# Fitting a minibinder to a Gilvimarinus response regulator

The site on this Gilvimarinus response regulator posed a problem of mixed chemistry: a hydrophobic patch, spread over helices and a loop, was bordered by charged and polar side chains. A binder had to cover the patch without burying the neighboring charges unpaired. All structures and changes in binding described here were computed, and none was measured.

The target sequence, possibly one domain of the protein, was: MMSKETILLVEDNADDAELALLSLKHISGDYHIQLVTDGEQALEYLYAQGRYASRPIEQKPALVLLDINLPHGNGLSVLQRMRASAEHHQTPVLILTTSDELTDLVQTRQLGANSYLQKTVDFRHFTSRLHQELNHWLARAS

The starting minibinder, 63 residues long, was: MSRRRRRLLSREQWDNLDEIFPELRSWLEERFGEGYRRKLSRREVYQFLKAFLREQRERRARR

The two are predicted to dock like this:
Amino acid sequence: MMSKETILLVEDNADDAELALLSLKHISGDYHIQLVTDGEQALEYLYAQGRYASRPIEQKPALVLLDINLPHGNGLSVLQRMRASAEHHQTPVLILTTSDELTDLVQTRQLGANSYLQKTVDFRHFTSRLHQELNHWLARAS
Amino acid sequence: MSRRRRRLLSREQWDNLDEIFPELRSWLEERFGEGYRRKLSRREVYQFLKAFLREQRERRARR
């Protein structure tokens, strides 16, 4: 059986995580979704350290969905660490945000985010945008 | 001054939510009455959708 591509979802709010997971289920691609709830866990999973030291190489994230509003304000530091490392320098990062403020979006792009998805009650629109972004960054045929 | 602070969901947006979350309509009617679509802003609906999901998750965990 071939391994599915792994998407790392970094989201501390269980309800927001459930909505994101539901969107991913509506998308026709087969993905392994790993949920972590803060920046420390995200880094441990990304670099197979700590509680994720036994993470199989096949489950190395091919893309990260990152909520930058994590506990202790460490969401942007995850992105910074990824771009400073050879291992994840080019790994796609999509920012999950409630913000549509231009300053926040510019900052995340300057730090190397590939795109963003605004969390919204318009679930169908969010799912459509997520599907488009996954296809684009994972180079999947539509 | 303009009155642009409250945004309501469109009919289509509500229809999409009811399709995806079929128990949501009754959950909201029970708590806010049949007129809830005219009362709740997009932001409020997002918060109550999260409360609904939490309640559903808690119900599943009791089994």
């Amino acid at each position: 059986m071939m391994s599915k591509e792994t998407i790392l979802l970094v989201e501390d709010n269980a309800d927001d995580a459930e909505l994101a997971l539901l969107s991913l289920k509506h998308i026709s691609g087969d993905y392994h979704i790993q949920l972590v709830t803060d920046g420390e866990q995200a880094l441990e999973y990304l670099y197979a350290q700590g509680r994720y030291a036994s993470r199989p190489i096949e489950q190395k994230p091919a893309l990260v969905l990152l909520d930058i509003n994590l506990p202790h304000g460490n969401g942007l530091s995850v992105l910074q660490r990824m771009r400073a490392s050879a291992e994840h320098h080019q790994t796609p990062v999509l920012i999950l945000t409630t913000s549509d403020e231009l300053t926040d979006l510019v900052q995340t792009r300057q730090l190397g985010a590939n795109s963003y998805l605004q969390k919204t009650v318009d679930f169908r629109h969010f799912t459509s945008r997520l599907h488009q972004e996954l296809n684009h960054w994972l180079a999947r045929a539509s | 001054m303009s009155r642009r602070r409250r945004r309501l969901l469109s009919r289509e947006q509500w229809d999409n939510l009811d399709e995806i979350f079929p128990e949501l309509r009754s959950w909201l009617e029970e708590r806010f009455g049949e007129g809830y679509r005219r009362k709740l802003s997009r932001r409020e609906v997002y918060q109550f959708l999260k409360a609904f999901l939490r309640e559903q998750r808690e119900r599943r965990a009791r089994r």

The target's patch comprised Leu19, Leu22, Val121 and Phe123, with Asp15, Asp16 and Glu18 along one border and Asp122, Arg124 and His26 along another. The binder approached it with helices 1 and 3 and adjoining loops. Each mutant was made from, and compared with, the best design so far, called the template.

## Helix 1 and the loop after it

The first mutant combined Arg5Ser and Ile20Glu. Loop residue Arg5 had no persistent target contact, while Ile20, in helix 1, lay against the target's Phe123. The pair scored above the starting design and became the template. Ser5 also stayed clear, but Glu20 kept the Phe123 contact and hydrogen-bonded to the target's His26. A carboxylate on an aliphatic stem plausibly suited this boundary, although neither substitution was tested alone.

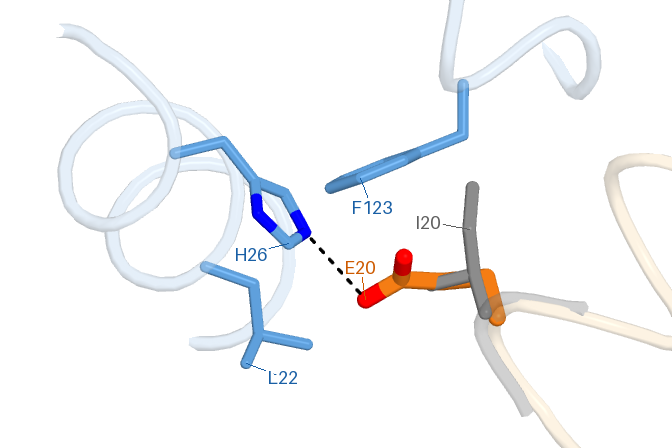
Ile20Glu near target Leu22, His26 and Phe123, with the old side chain gray, the new one orange and target residues blue. The close-ups each come from a single predicted structure, whose polar contacts are dashed; some don't hold up in repeat predictions, and the text doesn't count them.

Phe21Tyr added a hydroxyl to a loop residue that rested on the target's Leu22. The predicted loss was large. No reliable bound structure emerged, so the reason was uncertain, but the hydroxyl may have lacked room or a polar partner.

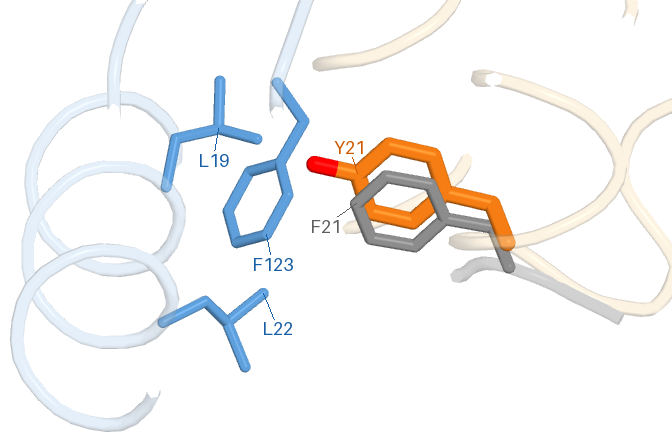
Phe21Tyr with target Leu19, Leu22 and Phe123.

Leu17Val shortened a helix 1 side chain that touched the target's Val121. This mutant was predicted to bind much more weakly. Val17 still reached Val121, as did the binder's Leu49, but Gln13 lost its hydrogen bond to target Asp122 and Glu20 fitted less closely against His26. Valine, branched at the β-carbon and less comfortable in helices, may have shifted helix 1.

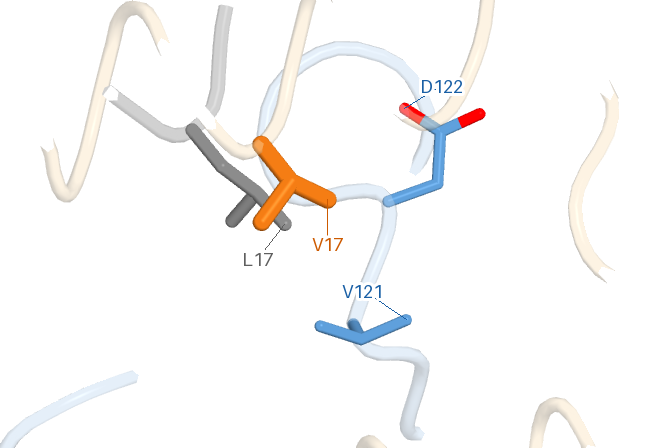
Leu17Val with target Val121 and Asp122.

## Helix 3 and the amino-terminal loop

Gln56Arg replaced a helix 3 residue with no lasting hold on the target. The predicted effect was positive, and the substitution was carried forward. Arg56 formed a salt bridge with the target's Glu18, probably because arginine supplied both the reach and the charge that glutamine lacked.

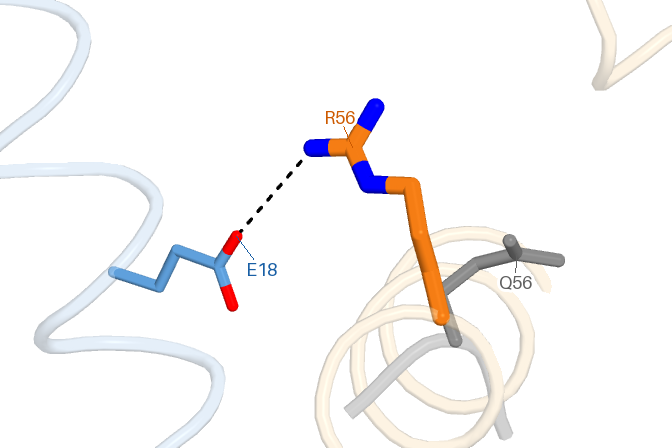
Gln56Arg with target Glu18.

Tyr46Phe removed a hydroxyl that hydrogen-bonded to the target's Asp16, from a ring nestled against Leu19, Lys119, Thr120 and Val121. The mutant scored above the template and replaced it. Phe46 retained the ring's contacts without the hydrogen bond. That bond may not have repaid the cost of stripping water from the hydroxyl, particularly as Asp16 already had a partner in the binder's Lys50.

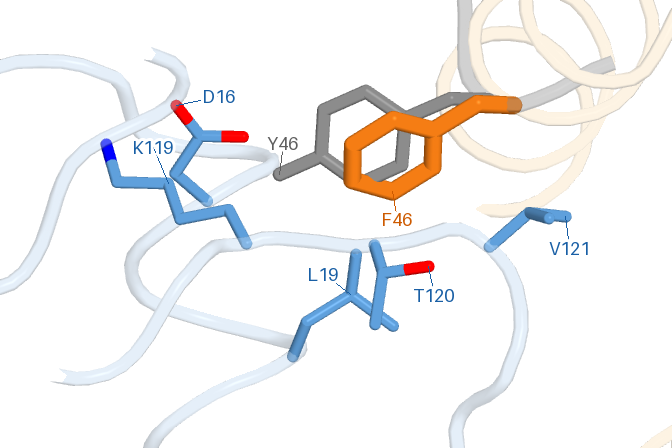
Tyr46Phe with target Asp16, Leu19, Lys119, Thr120 and Val121.

Arg4Pro and Phe48Leu came together. Arg4, in the amino-terminal loop, only grazed the target's Asp100, and Phe48, in helix 3, made no regular contact. Predicted binding was essentially unchanged, and the template stayed. Neither new residue engaged the target, consistent with both lying outside the working interface.

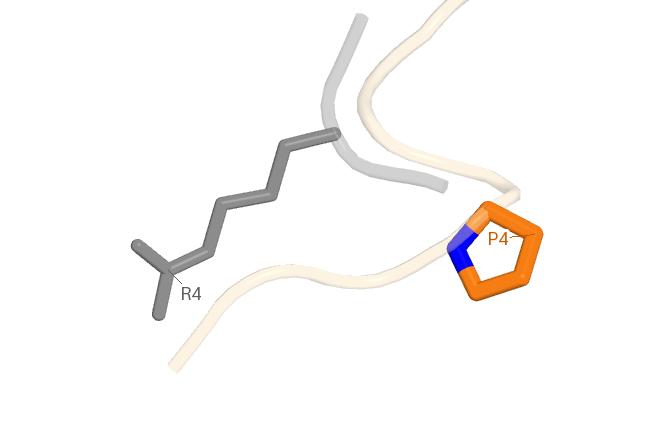
Arg4Pro, with the old binder laid onto the new pose and no target residue close enough to draw.

Leu53Met altered a helix 3 residue lying against the target's Glu18 and Leu19. The result was a predicted loss. Met53 touched the same residues, so the contacts offered no explanation; leucine's branched shape may simply have filled the space better than a flexible chain.

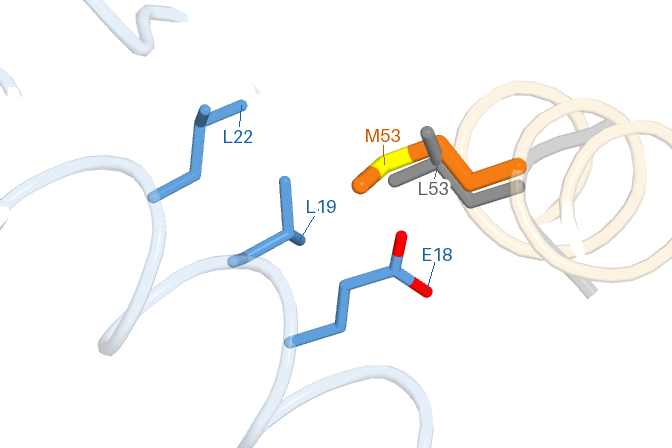
Leu53Met with target Glu18, Leu19 and Leu22.

Arg4Pro was then tried alone, again removing the arginine that brushed target Asp100. It scored about level with the template and was not kept. Pro4 made no lasting contact, suggesting that the fleeting approach to Asp100 had contributed little.

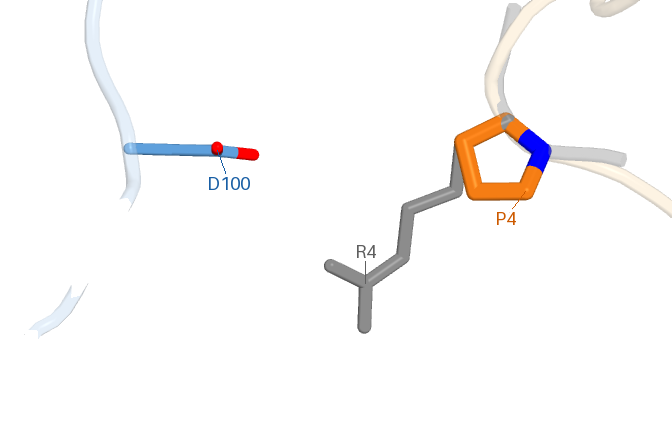
Arg4Pro with target Asp100.

## The polar borders and the patch between them

Glu20His replaced the glutamate that touched the target's Phe123 and hydrogen-bonded to His26. The mutant scored below the template. His20 lay against both residues but made no hydrogen bond. Elsewhere, the binder's Glu12 replaced Glu19 as the salt-bridge partner of target Arg124, and Leu17 gained contact with Val121 as Arg42 lost it. Contact alone seemed insufficient at position 20, pointing to the value of the bond with His26.

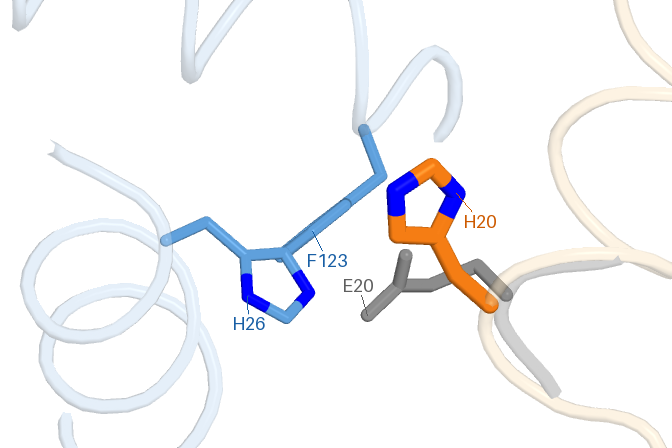
Glu20His with target His26 and Phe123.

Glu19His and Val45Phe changed both contacting helices: Glu19 had paired with the target's Arg124, and Val45 had sat against Val121. Together they brought a large predicted loss, and the complex could not be modelled with confidence. A broken salt bridge, a ring crowding Val121, or both could have been responsible.

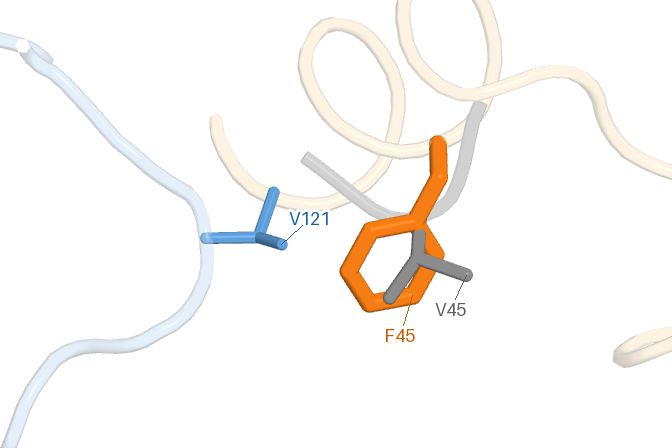
Val45Phe with target Val121.

Leu53Gly removed the side chain that covered the target's Glu18 and Leu19. The predicted effect was strongly negative, with no dependable binding pose. Glycine probably left a gap and weakened helix 3. Taken with the methionine mutant, this suggested that both bulk and shape mattered here.

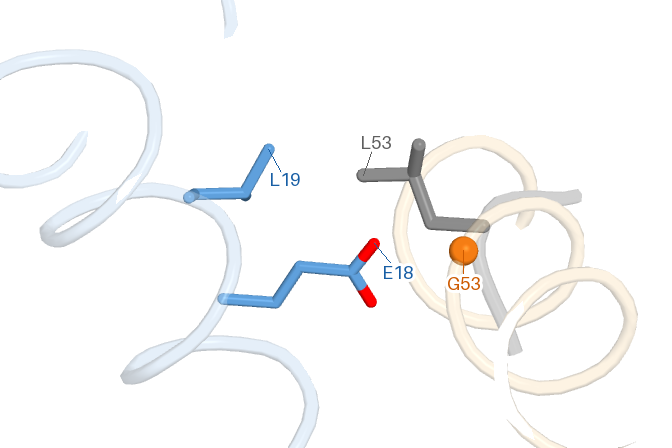
Leu53Gly with target Glu18 and Leu19.

The next mutant paired Glu20Ile with Arg54Asn. Glu20 had engaged the target's His26 and Phe123, and Arg54 had formed a salt bridge with Asp15. It scored far below the template. Ile20 kept only Phe123, Asn54 scarcely reached Asp15, and Leu17 again gained the Val121 contact that Arg42 lost. Giving up polar interactions on both borders was a likely cause, though their shares could not be separated.

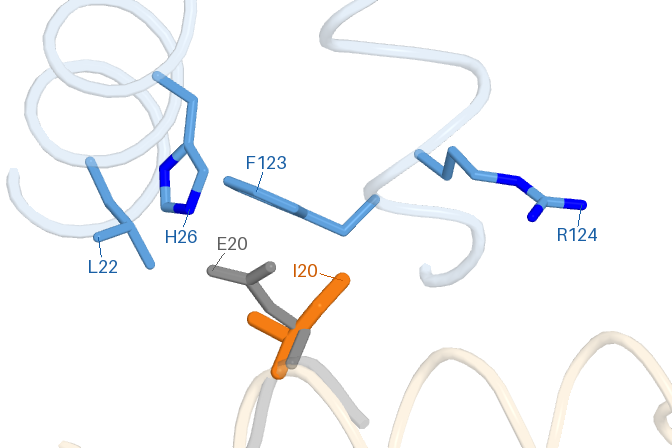
Glu20Ile with target Leu22, His26, Phe123 and Arg124.

Leu9Lys put a charge on a loop residue that leaned against the target's Val121. Binding was predicted to be much weaker, and the binder's placement became uncertain. Valine offered nothing to compensate an ammonium group, so lysine was presumably a poor cover for it.

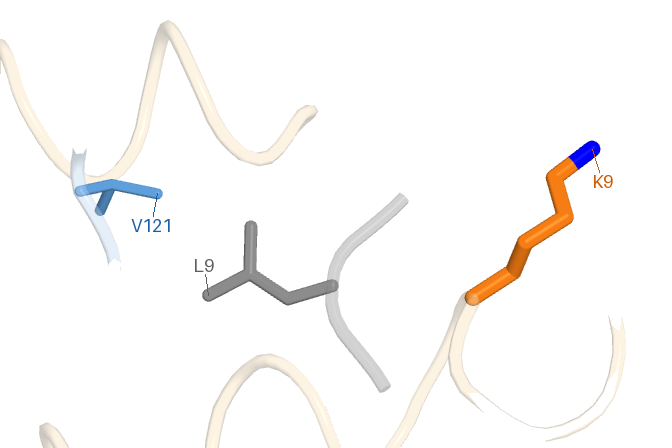
Leu9Lys with target Val121, the mutant laid onto the earlier design's pose.

Phe21Leu removed the ring that, in this template, spanned the target's Leu22 and Phe123. A large predicted loss followed. Leu21 reached only Leu22, and the interface rearranged: the binder's Leu17, Phe46 and Leu49 picked up target Phe123, Thr98 and Leu19, respectively, while Arg42 slipped off Val121. Alongside the tyrosine result, this implied a need for phenylalanine's size with no polar tip.

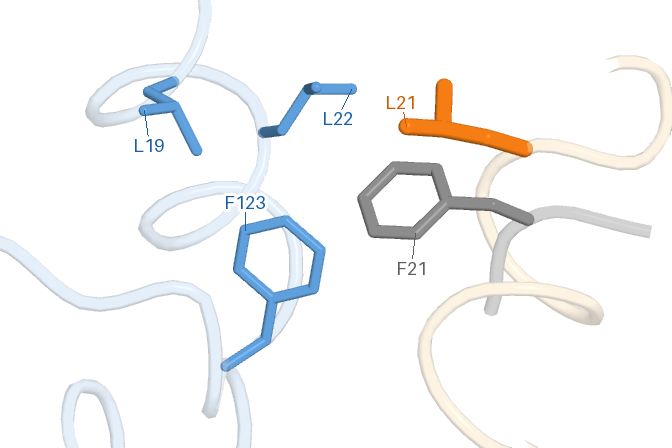
Phe21Leu with target Leu19, Leu22 and Phe123.

## The target-facing side of helix 3

Lys50Tyr replaced a lysine that lay along the target's Asp15 and formed a salt bridge with Asp16. The mutant scored far below the template and yielded no trustworthy complex. A bulky neutral ring could not supply the countercharge, and may also have crowded these aspartates.

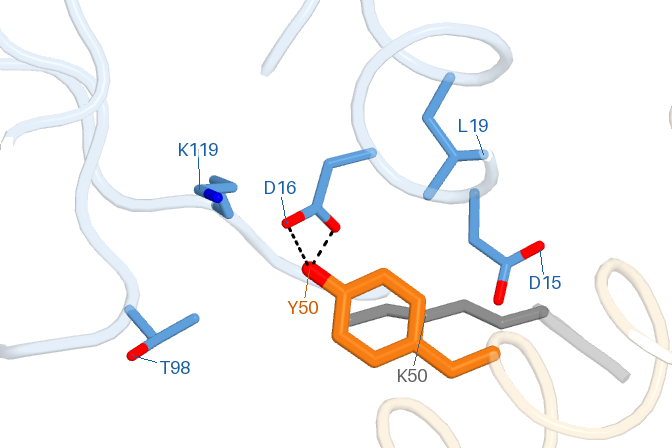
Lys50Tyr with target Asp15, Asp16, Leu19, Thr98 and Lys119.

Leu49Phe enlarged a residue that only skimmed the target's Leu19 and Val121. Its predicted effect was strongly negative. Phe49 made fuller contact with both, but the binder's Arg57 lost touch with target Ala14. The ring may have propped helix 3 away from the surface, so more local contact did not mean a better overall fit.

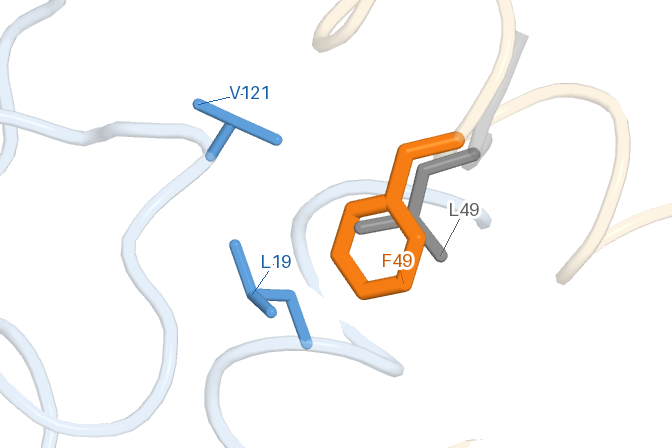
Leu49Phe with target Leu19 and Val121.

## The whole interface

The best design carried Arg5Ser, Ile20Glu, Tyr46Phe and Gln56Arg. It scored far above the starting design, and its interface was modelled with confidence.

Its sequence was: MSRRSRRLLSREQWDNLDEEFPELRSWLEERFGEGYRRKLSRREVFQFLKAFLRERRERRARR

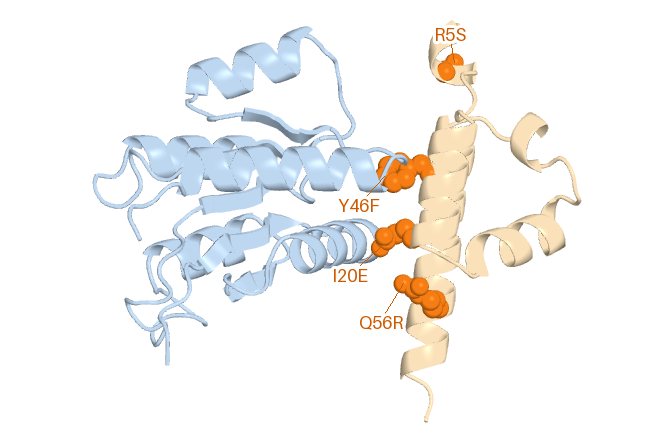
The final complex, with the target pale blue, the binder pale orange and the side chains that differ from the start as orange spheres.

Over the patch, the predictions favored closely fitted nonpolar side chains on the binder: Phe21 against target Leu22 and Phe123, Phe46 between Leu19 and the Lys119–Val121 loop, Leu53 over Leu19, and Leu9 near Val121. Leucine was also preferred at 17 and 49.

Along the borders, they favored complementary polar groups. The binder's Lys50, Arg54, Arg56 and Arg57 met the target's acidic Asp15, Asp16 and Glu18, with the clearest evidence at 50 and 56. Opposite them, binder Glu20 hydrogen-bonded to His26. The models also retained Glu19 and Asn16 against Arg124, Gln13 against Asp122, Arg42 against Thr120 and Val45 against Val121, although none was tested individually.

The predictions disfavored hydroxyls on the rings at binder positions 21 and 46, a charge at 9, smaller side chains at 17, 21 or 53, methionine at 53, histidine at 20, and aromatic rings at 49 or 50.